Side-chain swaps in a nanobody modelled against Staphylococcal Superantigen-Like protein 3

Staphylococcal Superantigen-Like protein 3 is a secreted immune evasion protein of Staphylococcus aureus. The site considered here spans several strands and their neighbouring loops.

Target sequence: GSMTPKYEDLRAYYTKPSFEFEKQFGFMLKPWTTVRFMNVIPNRFIYKIALVGKDEKKYKDGPYDNIDVFIVLEDNKYQLKKYSVGGITKTNSKKVNHKVELSITKKDNQGMISRDVSEYMITKEEISLKELDFKLRKQLIEKHNLYGNMGSGTIVIKMKNGGKYTFELHKKLQEHRMADVIDGTNIDNIEVNIK

Starting nanobody (VHH): QVQLQESGGGLVQAGGSLRLSCAGSGRLDGVYFWAWFRQAPGKEREFVSSIKYSDDSTVYRDSVKGRFTIARDNAANAVYLQMNSLKPEDTAVYYCAAFGKRSDYAYWGQGTQVTVSS

Backbone model:
Amino acid sequence: GSMTPKYEDLRAYYTKPSFEFEKQFGFMLKPWTTVRFMNVIPNRFIYKIALVGKDEKKYKDGPYDNIDVFIVLEDNKYQLKKYSVGGITKTNSKKVNHKVELSITKKDNQGMISRDVSEYMITKEEISLKELDFKLRKQLIEKHNLYGNMGSGTIVIKMKNGGKYTFELHKKLQEHRMADVIDGTNIDNIEVNIK
Amino acid sequence: QVQLQESGGGLVQAGGSLRLSCAGSGRLDGVYFWAWFRQAPGKEREFVSSIKYSDDSTVYRDSVKGRFTIARDNAANAVYLQMNSLKPEDTAVYYCAAFGKRSDYAYWGQGTQVTVSS
């Protein structure tokens, strides 16, 4: 018989459609759960964007304009139809063309190492970790067979000031990090190790 | 339960003014804020302005700030949008909406057409 692929759930998640809406109206309400939602209305539907962790306190109750959202619809324990986590930024007033080196190293189960170096375009001054993680993994699946027979390793976003952000490939980005936002123009390079 | 009806749309020359009205009926005591949205042909519906029920604080889309004013009349259960210095790009169907405090749903009106000719 056939074996279920080890990385089937991760590959399925990171190949889902994503939606980007700019300059949106949103509103925060008093929580009816332990999690707060930014409610975004890009069309006639209300999207519920969960805010978990430190960004939960960033928004007071009430209406907001100039909200950019990166949405990946998810199953959820709240039985909401249009549910996503994090991916909220203020609308960028400045478009950027920031090219960074993307270095991808693969090591297969035979110890064979391959390396690919290319450019990755950062177009947003303010970008969420959710958007970076999702777009990078989707590209790795499409161009480098991530979650085929290899799905361990890391993505490391290296900043010009020496800081870094690490995404572990064997698991989904943690929900409490999905609302984190960084300065996209301060990214120096991106280093990926797949194994 | 809650029903919303817009009025005041029409044809106007660029630079002109219109005042849209939104009358609400039914049980409105759960409303958190009122808002205006608009949708031009071939485009997605976009936010225009909102007013919070509890303190009348307002939010405007940048493209209409200084030209549009939202206001409400609690006694009449009504919300208004004064639109001044109208431009052809303001042409759209304008929708009134009311949003509840505890719901993930909104009440929408049927829309009123605003056409700004050059």

Numbering runs sequentially along each chain, not by an antibody scheme. Target residues F25, F27, L29, I41, I46 and P63 offer a nonpolar surface, accompanied by polar side chains and exposed backbone. All structures and outcomes are computed, so a prediction rather than an assay settles each comparison. Each mutant is made from and compared with the parent sequence, meaning the best design so far.

The first mutant is F33→Y + F99→Y. Binder F33 in CDR1 rests on target F25 and F27, and F99 in CDR3 on target F27, I41 and I46. The pair matches the parent sequence in silico and is not kept. In a shifted pose, Y33 meets target L29 instead and Y99 loses I41, but the effects of the two hydroxyls cannot be separated.

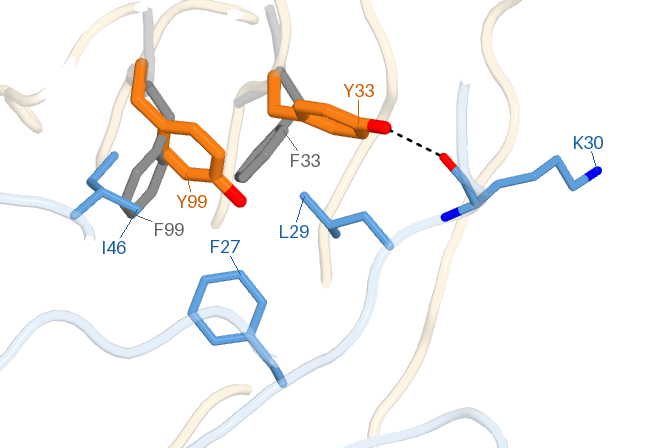
F33→Y + F99→Y, with the old binder overlaid on the new pose, old side chains in gray, new ones in orange and target F27, L29, K30 and I46 in blue. In every panel, a dashed line is a polar contact in that particular model; some don't hold up in repeat predictions, and the text doesn't count them.

K101→F replaces a CDR3 lysine that grazes target L29. The computed result is about the same. The ring only brushes target L29 and W32, probably burying little, although framework F37 gains contact with target F25.

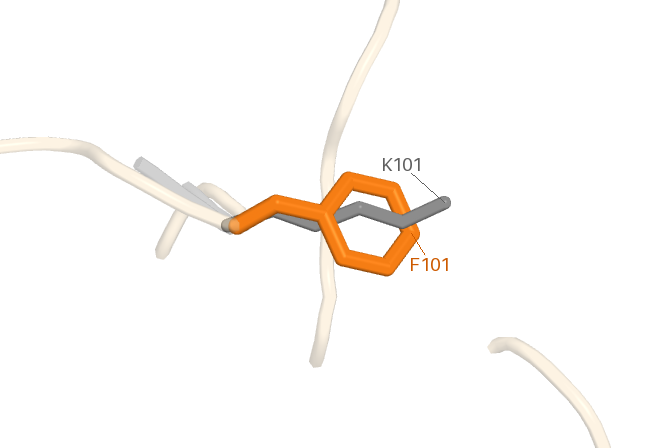
K101→F, with the old binder overlaid on the new pose.

F99→M changes the ring lying against target F27, I41 and I46. This mutant ties with the parent sequence. Methionine loses I46 but keeps the other two, suggesting that a flexible hydrophobic chain can serve here.

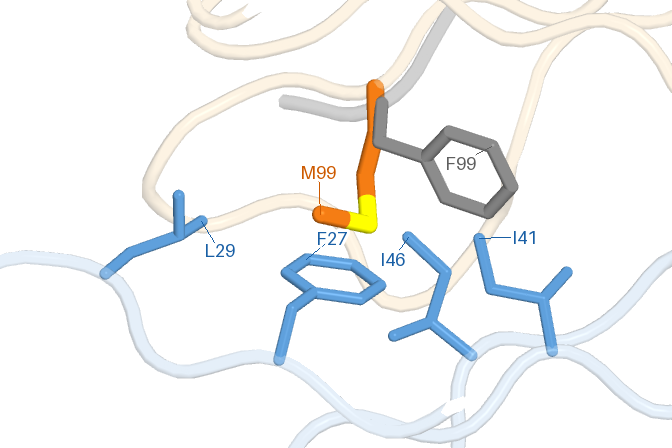
F99→M, overlaid on the new pose, with target F27, L29, I41 and I46.

Y32→I removes a CDR1 tyrosine that leans on target L29 and hydrogen-bonds to the backbone of G62. Performance in silico hardly moves. Isoleucine retains only the L29 contact, so the hydrogen bond seems dispensable in this background.

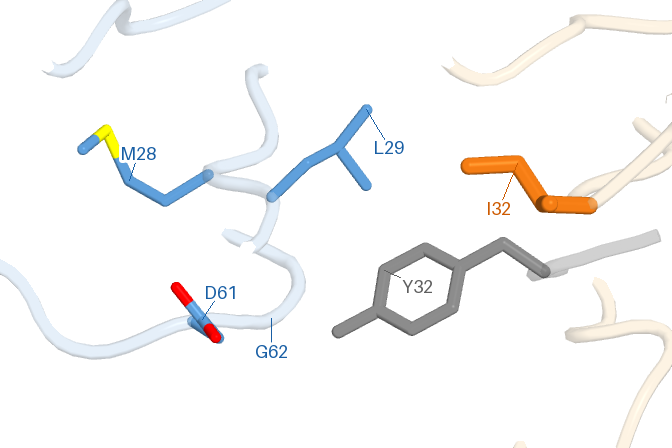
Y32→I with target M28, L29, D61 and G62.

R102→T shortens a CDR3 arginine that has no lasting contact with the target. The mutant is level with the parent sequence, consistent with threonine also finding no partner.

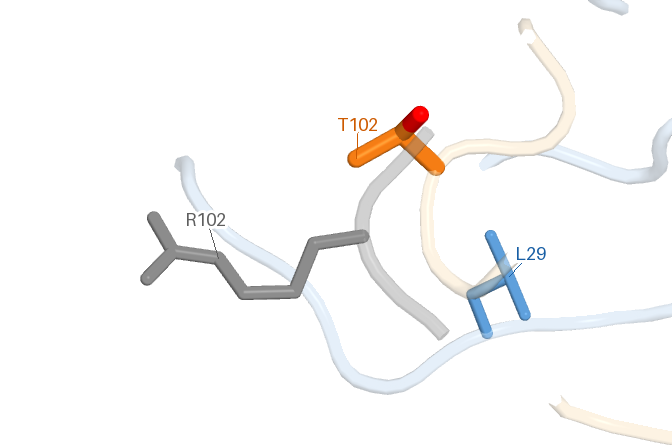
R102→T with target L29.

S103→D puts an acid in place of a CDR3 serine that skims target L29 and K48. The swap is neutral in silico. Aspartate only grazes target I46 and K48, forming no salt bridge, while binder F37 reaches target F25.

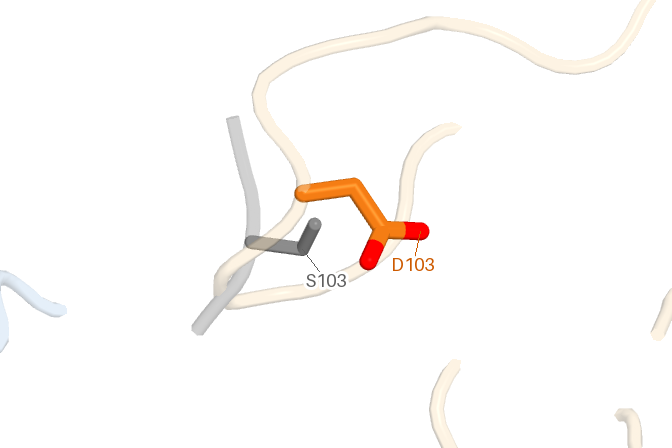
S103→D in the binder.

K101→Y exchanges the lysine at the edge of target L29 for a polar aromatic. It makes no appreciable difference, and the starting design remains the parent sequence. Binder F37 again meets target F25, but tyrosine engages L29 as faintly as lysine does.

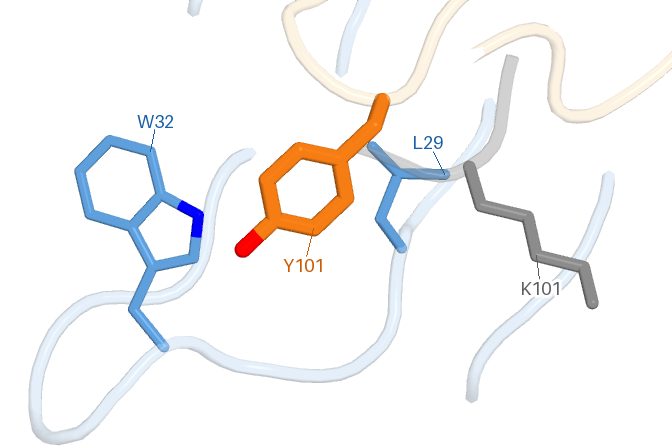
K101→Y with target L29 and W32.

G100→F adds a large side chain to a CDR3 glycine in marginal contact with target L29. The mutant outperforms in silico and becomes the parent sequence. F100 itself still only grazes L29. Elsewhere, binder Y32 gains a hydrogen bond to the target M28 backbone, F37 meets target F25 and S50 meets target P63, while W108 leaves target I41. The benefit may be indirect, since replacing glycine restricts a loop and could reposition its neighbours.

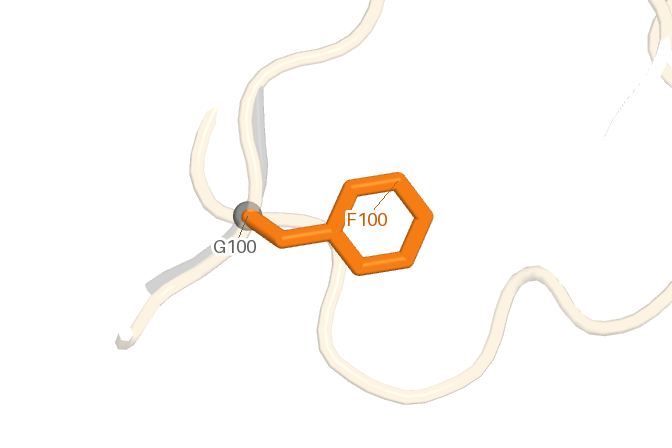
G100→F in the binder.

K101→I alters a lysine that now has no steady target partner. It underperforms in silico by a wide margin and is dropped. The pose shifts, bringing I101 onto target W32, F99 onto target I46 and D104 onto target K81. Binder Y32 loses its hydrogen bonds to the target backbone and F37 leaves target F25, losses that plausibly outweigh the new packing.

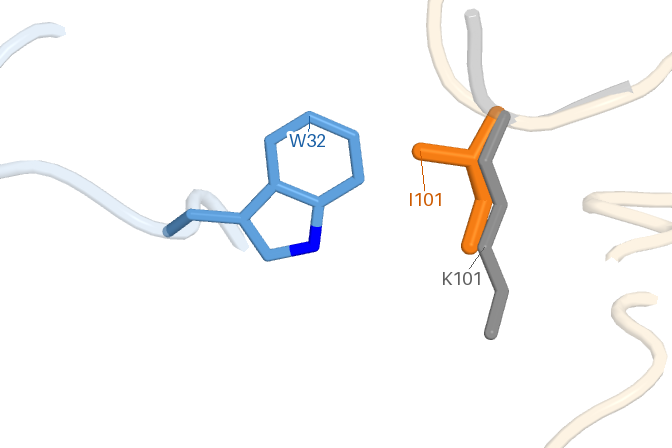
K101→I, overlaid on the new pose, with target W32.

R102→S trims an arginine that, in this parent sequence, lies against target W32. The result is a tie, and arginine stays. Serine makes no stable contact and binder S50 leaves target P63. Possibly in compensation, binder R45 meets target R44 and binder D62 hydrogen-bonds to target N66.

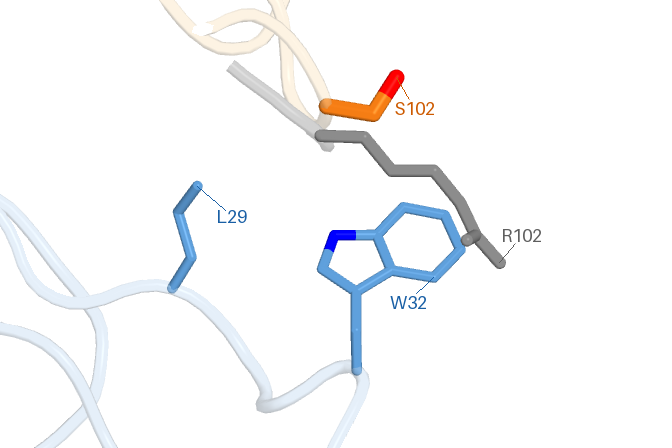
R102→S with target L29 and W32.

Y32→W enlarges the binder residue that touches target L29 and hydrogen-bonds to the M28 and G62 backbone. In silico it outperforms the parent sequence and is carried forward. The indole spreads over target F27, L29, D61 and G62, and binder F33 gains target P63. Broader packing apparently more than repays the lost hydrogen bonds.

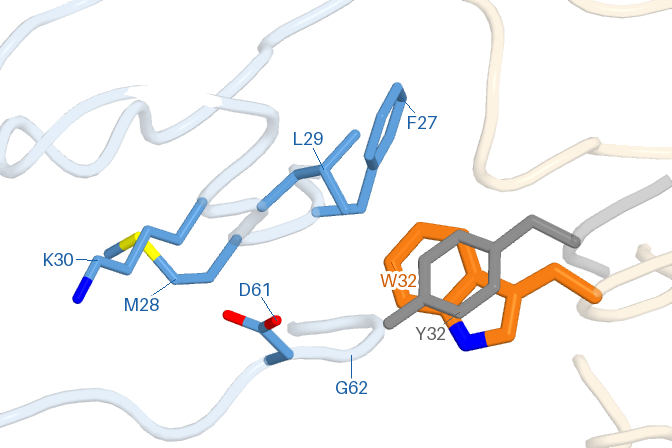
Binder Y32→W with target F27, M28, L29, K30, D61 and G62.

W32→I puts a small branched chain where the binder's indole covers target F27, L29, D61 and G62. The mutant underperforms heavily in silico, so tryptophan is retained. Of those contacts only L29 survives, and the pose shifts. Binder F99 loses target F25, and D104 trades a salt bridge with target K48 for a backbone hydrogen bond with I46. Isoleucine is tolerated in the starting design, so this interface seems to depend more on a large ring.

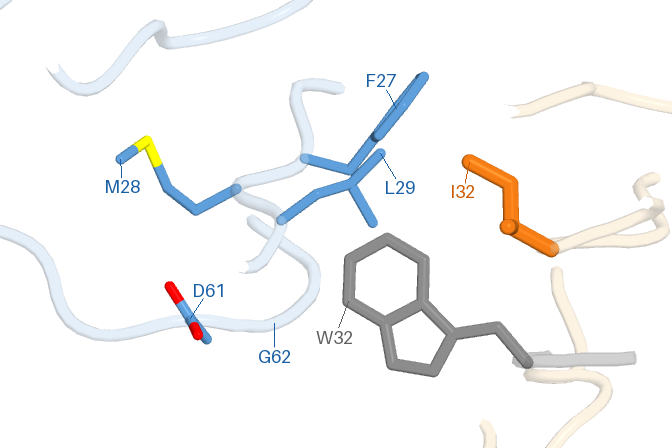
Binder W32→I with target F27, M28, L29, D61 and G62.

F33→L reduces the side chain resting on target F25, F27 and P63. It outperforms in silico, giving a new parent sequence. Leucine keeps F25 and P63, while framework F37 and W108 both gain target I41. A smaller residue may let the surrounding binder surface settle closer.

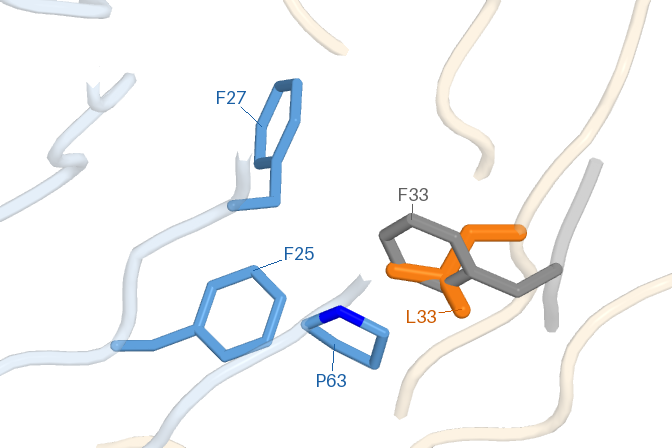
F33→L with target F25, F27 and P63.

W32→Y + R102→T changes both the binder tryptophan, now against target F27, L29 and G62, and the arginine against target W32. Together they outperform the parent sequence in silico, and both are adopted. Y32 contacts target F27 and L29 and hydrogen-bonds to the M28 and G62 backbone, while T102 keeps target W32. Binder L33 gains target F27, and R45 gains packing and a backbone hydrogen bond with target N43, though W108 leaves target I41. Neither swap is tested alone in this background, so neither can take the credit.

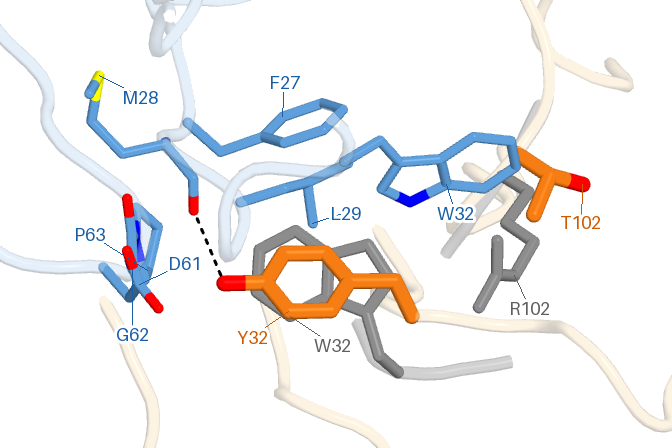
Binder W32→Y + R102→T with target F27, M28, L29, W32, D61, G62 and P63.

K101→L replaces the lysine, here lightly touching target L29. The mutant underperforms sharply in silico and is set aside. Leucine sits more fully against L29, but binder R45 loses its hold on target N43. As with isoleucine, added hydrophobic contact here appears to cost interactions elsewhere.

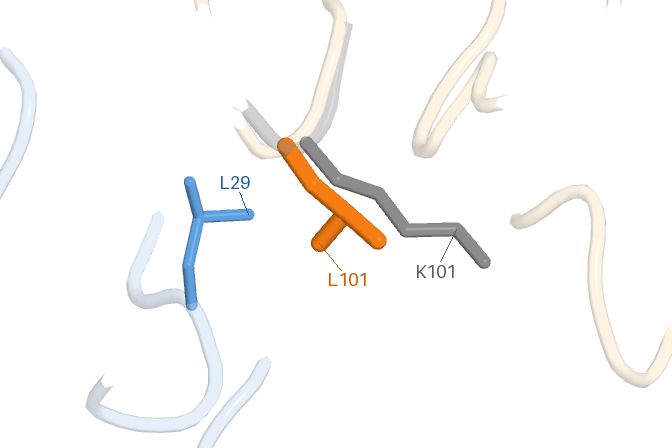
K101→L with target L29.

L33→F restores the ring where leucine contacts target F25, F27 and P63. In silico this greatly underperforms the parent sequence, and leucine stays. Phenylalanine touches the same residues, but binder Y32 moves its packing from target F27 to G62, and R45 loses target N43. This supports the inference that extra bulk at position 33 hinders the fit around it.

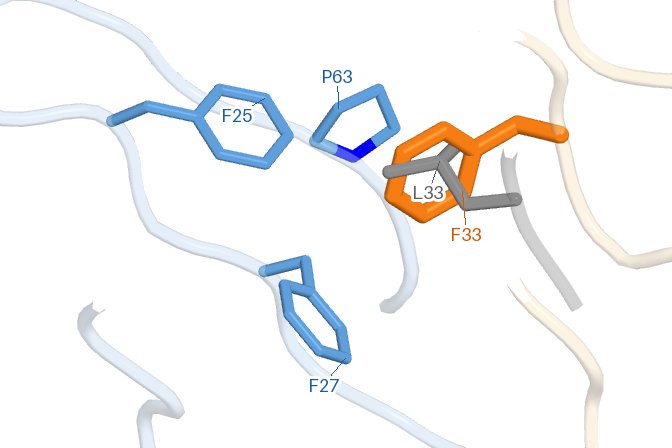
L33→F with target F25, F27 and P63.

V59→W enlarges a CDR2 valine seated on target P63. The swap underperforms by a large margin in silico and is not kept. Tryptophan reaches target G62 as well as P63, but the pose shifts, Y32 loses its hydrogen bond to target G62, and L33 loses target F25 and P63. The indole probably crowds CDR1 out of place.

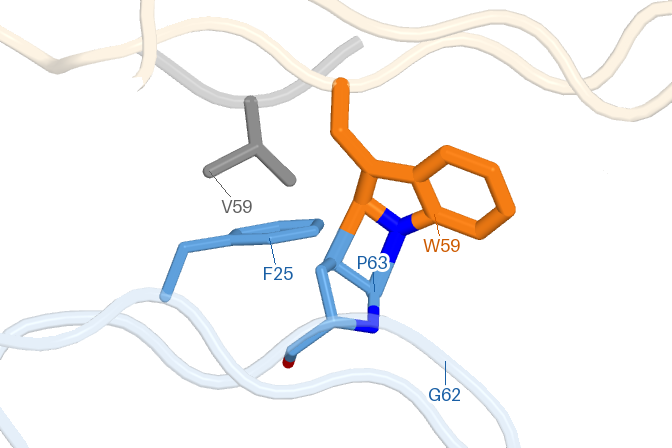
V59→W with target F25, G62 and P63.

The best design overall carries F33→L + G100→F + R102→T, with position 32 back at tyrosine. It far outperforms the starting design in silico, and its interface is predicted with confidence.

Final sequence: QVQLQESGGGLVQAGGSLRLSCAGSGRLDGVYLWAWFRQAPGKEREFVSSIKYSDDSTVYRDSVKGRFTIARDNAANAVYLQMNSLKPEDTAVYYCAAFFKTSDYAYWGQGTQVTVSS

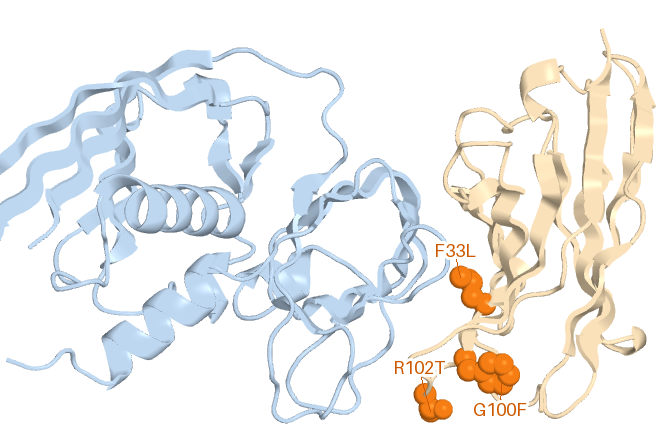
The final complex, with the target in pale blue, the binder in pale orange and side chains that differ from the start as orange spheres.

The predictions favor a binder that covers the target's nonpolar surface without crowding it. Binder position 32 does best with an aromatic residue over target F27 and L29, either tyrosine, which also bonds to the backbone, or tryptophan. Position 33 favors leucine over phenylalanine against target F25, F27 and P63. Position 99 suits a hydrophobic chain facing target F27 and I41, with methionine tolerated in the starting design. Phenylalanine is preferred to glycine at 100, seemingly for loop shape, while threonine at 102 is favored only as part of a pair.

Around this core, the model places binder F37 on target I41, F47 and S50 on target F25, V59 on target P63, R45 on target N43, and W108 on target R44. Binder R61 bonds to the target K23 backbone and forms a salt bridge with target D65. Once F100 is present, the predictions argue against isoleucine at 32, a return to phenylalanine at 33, tryptophan at 59, and isoleucine or leucine in place of K101.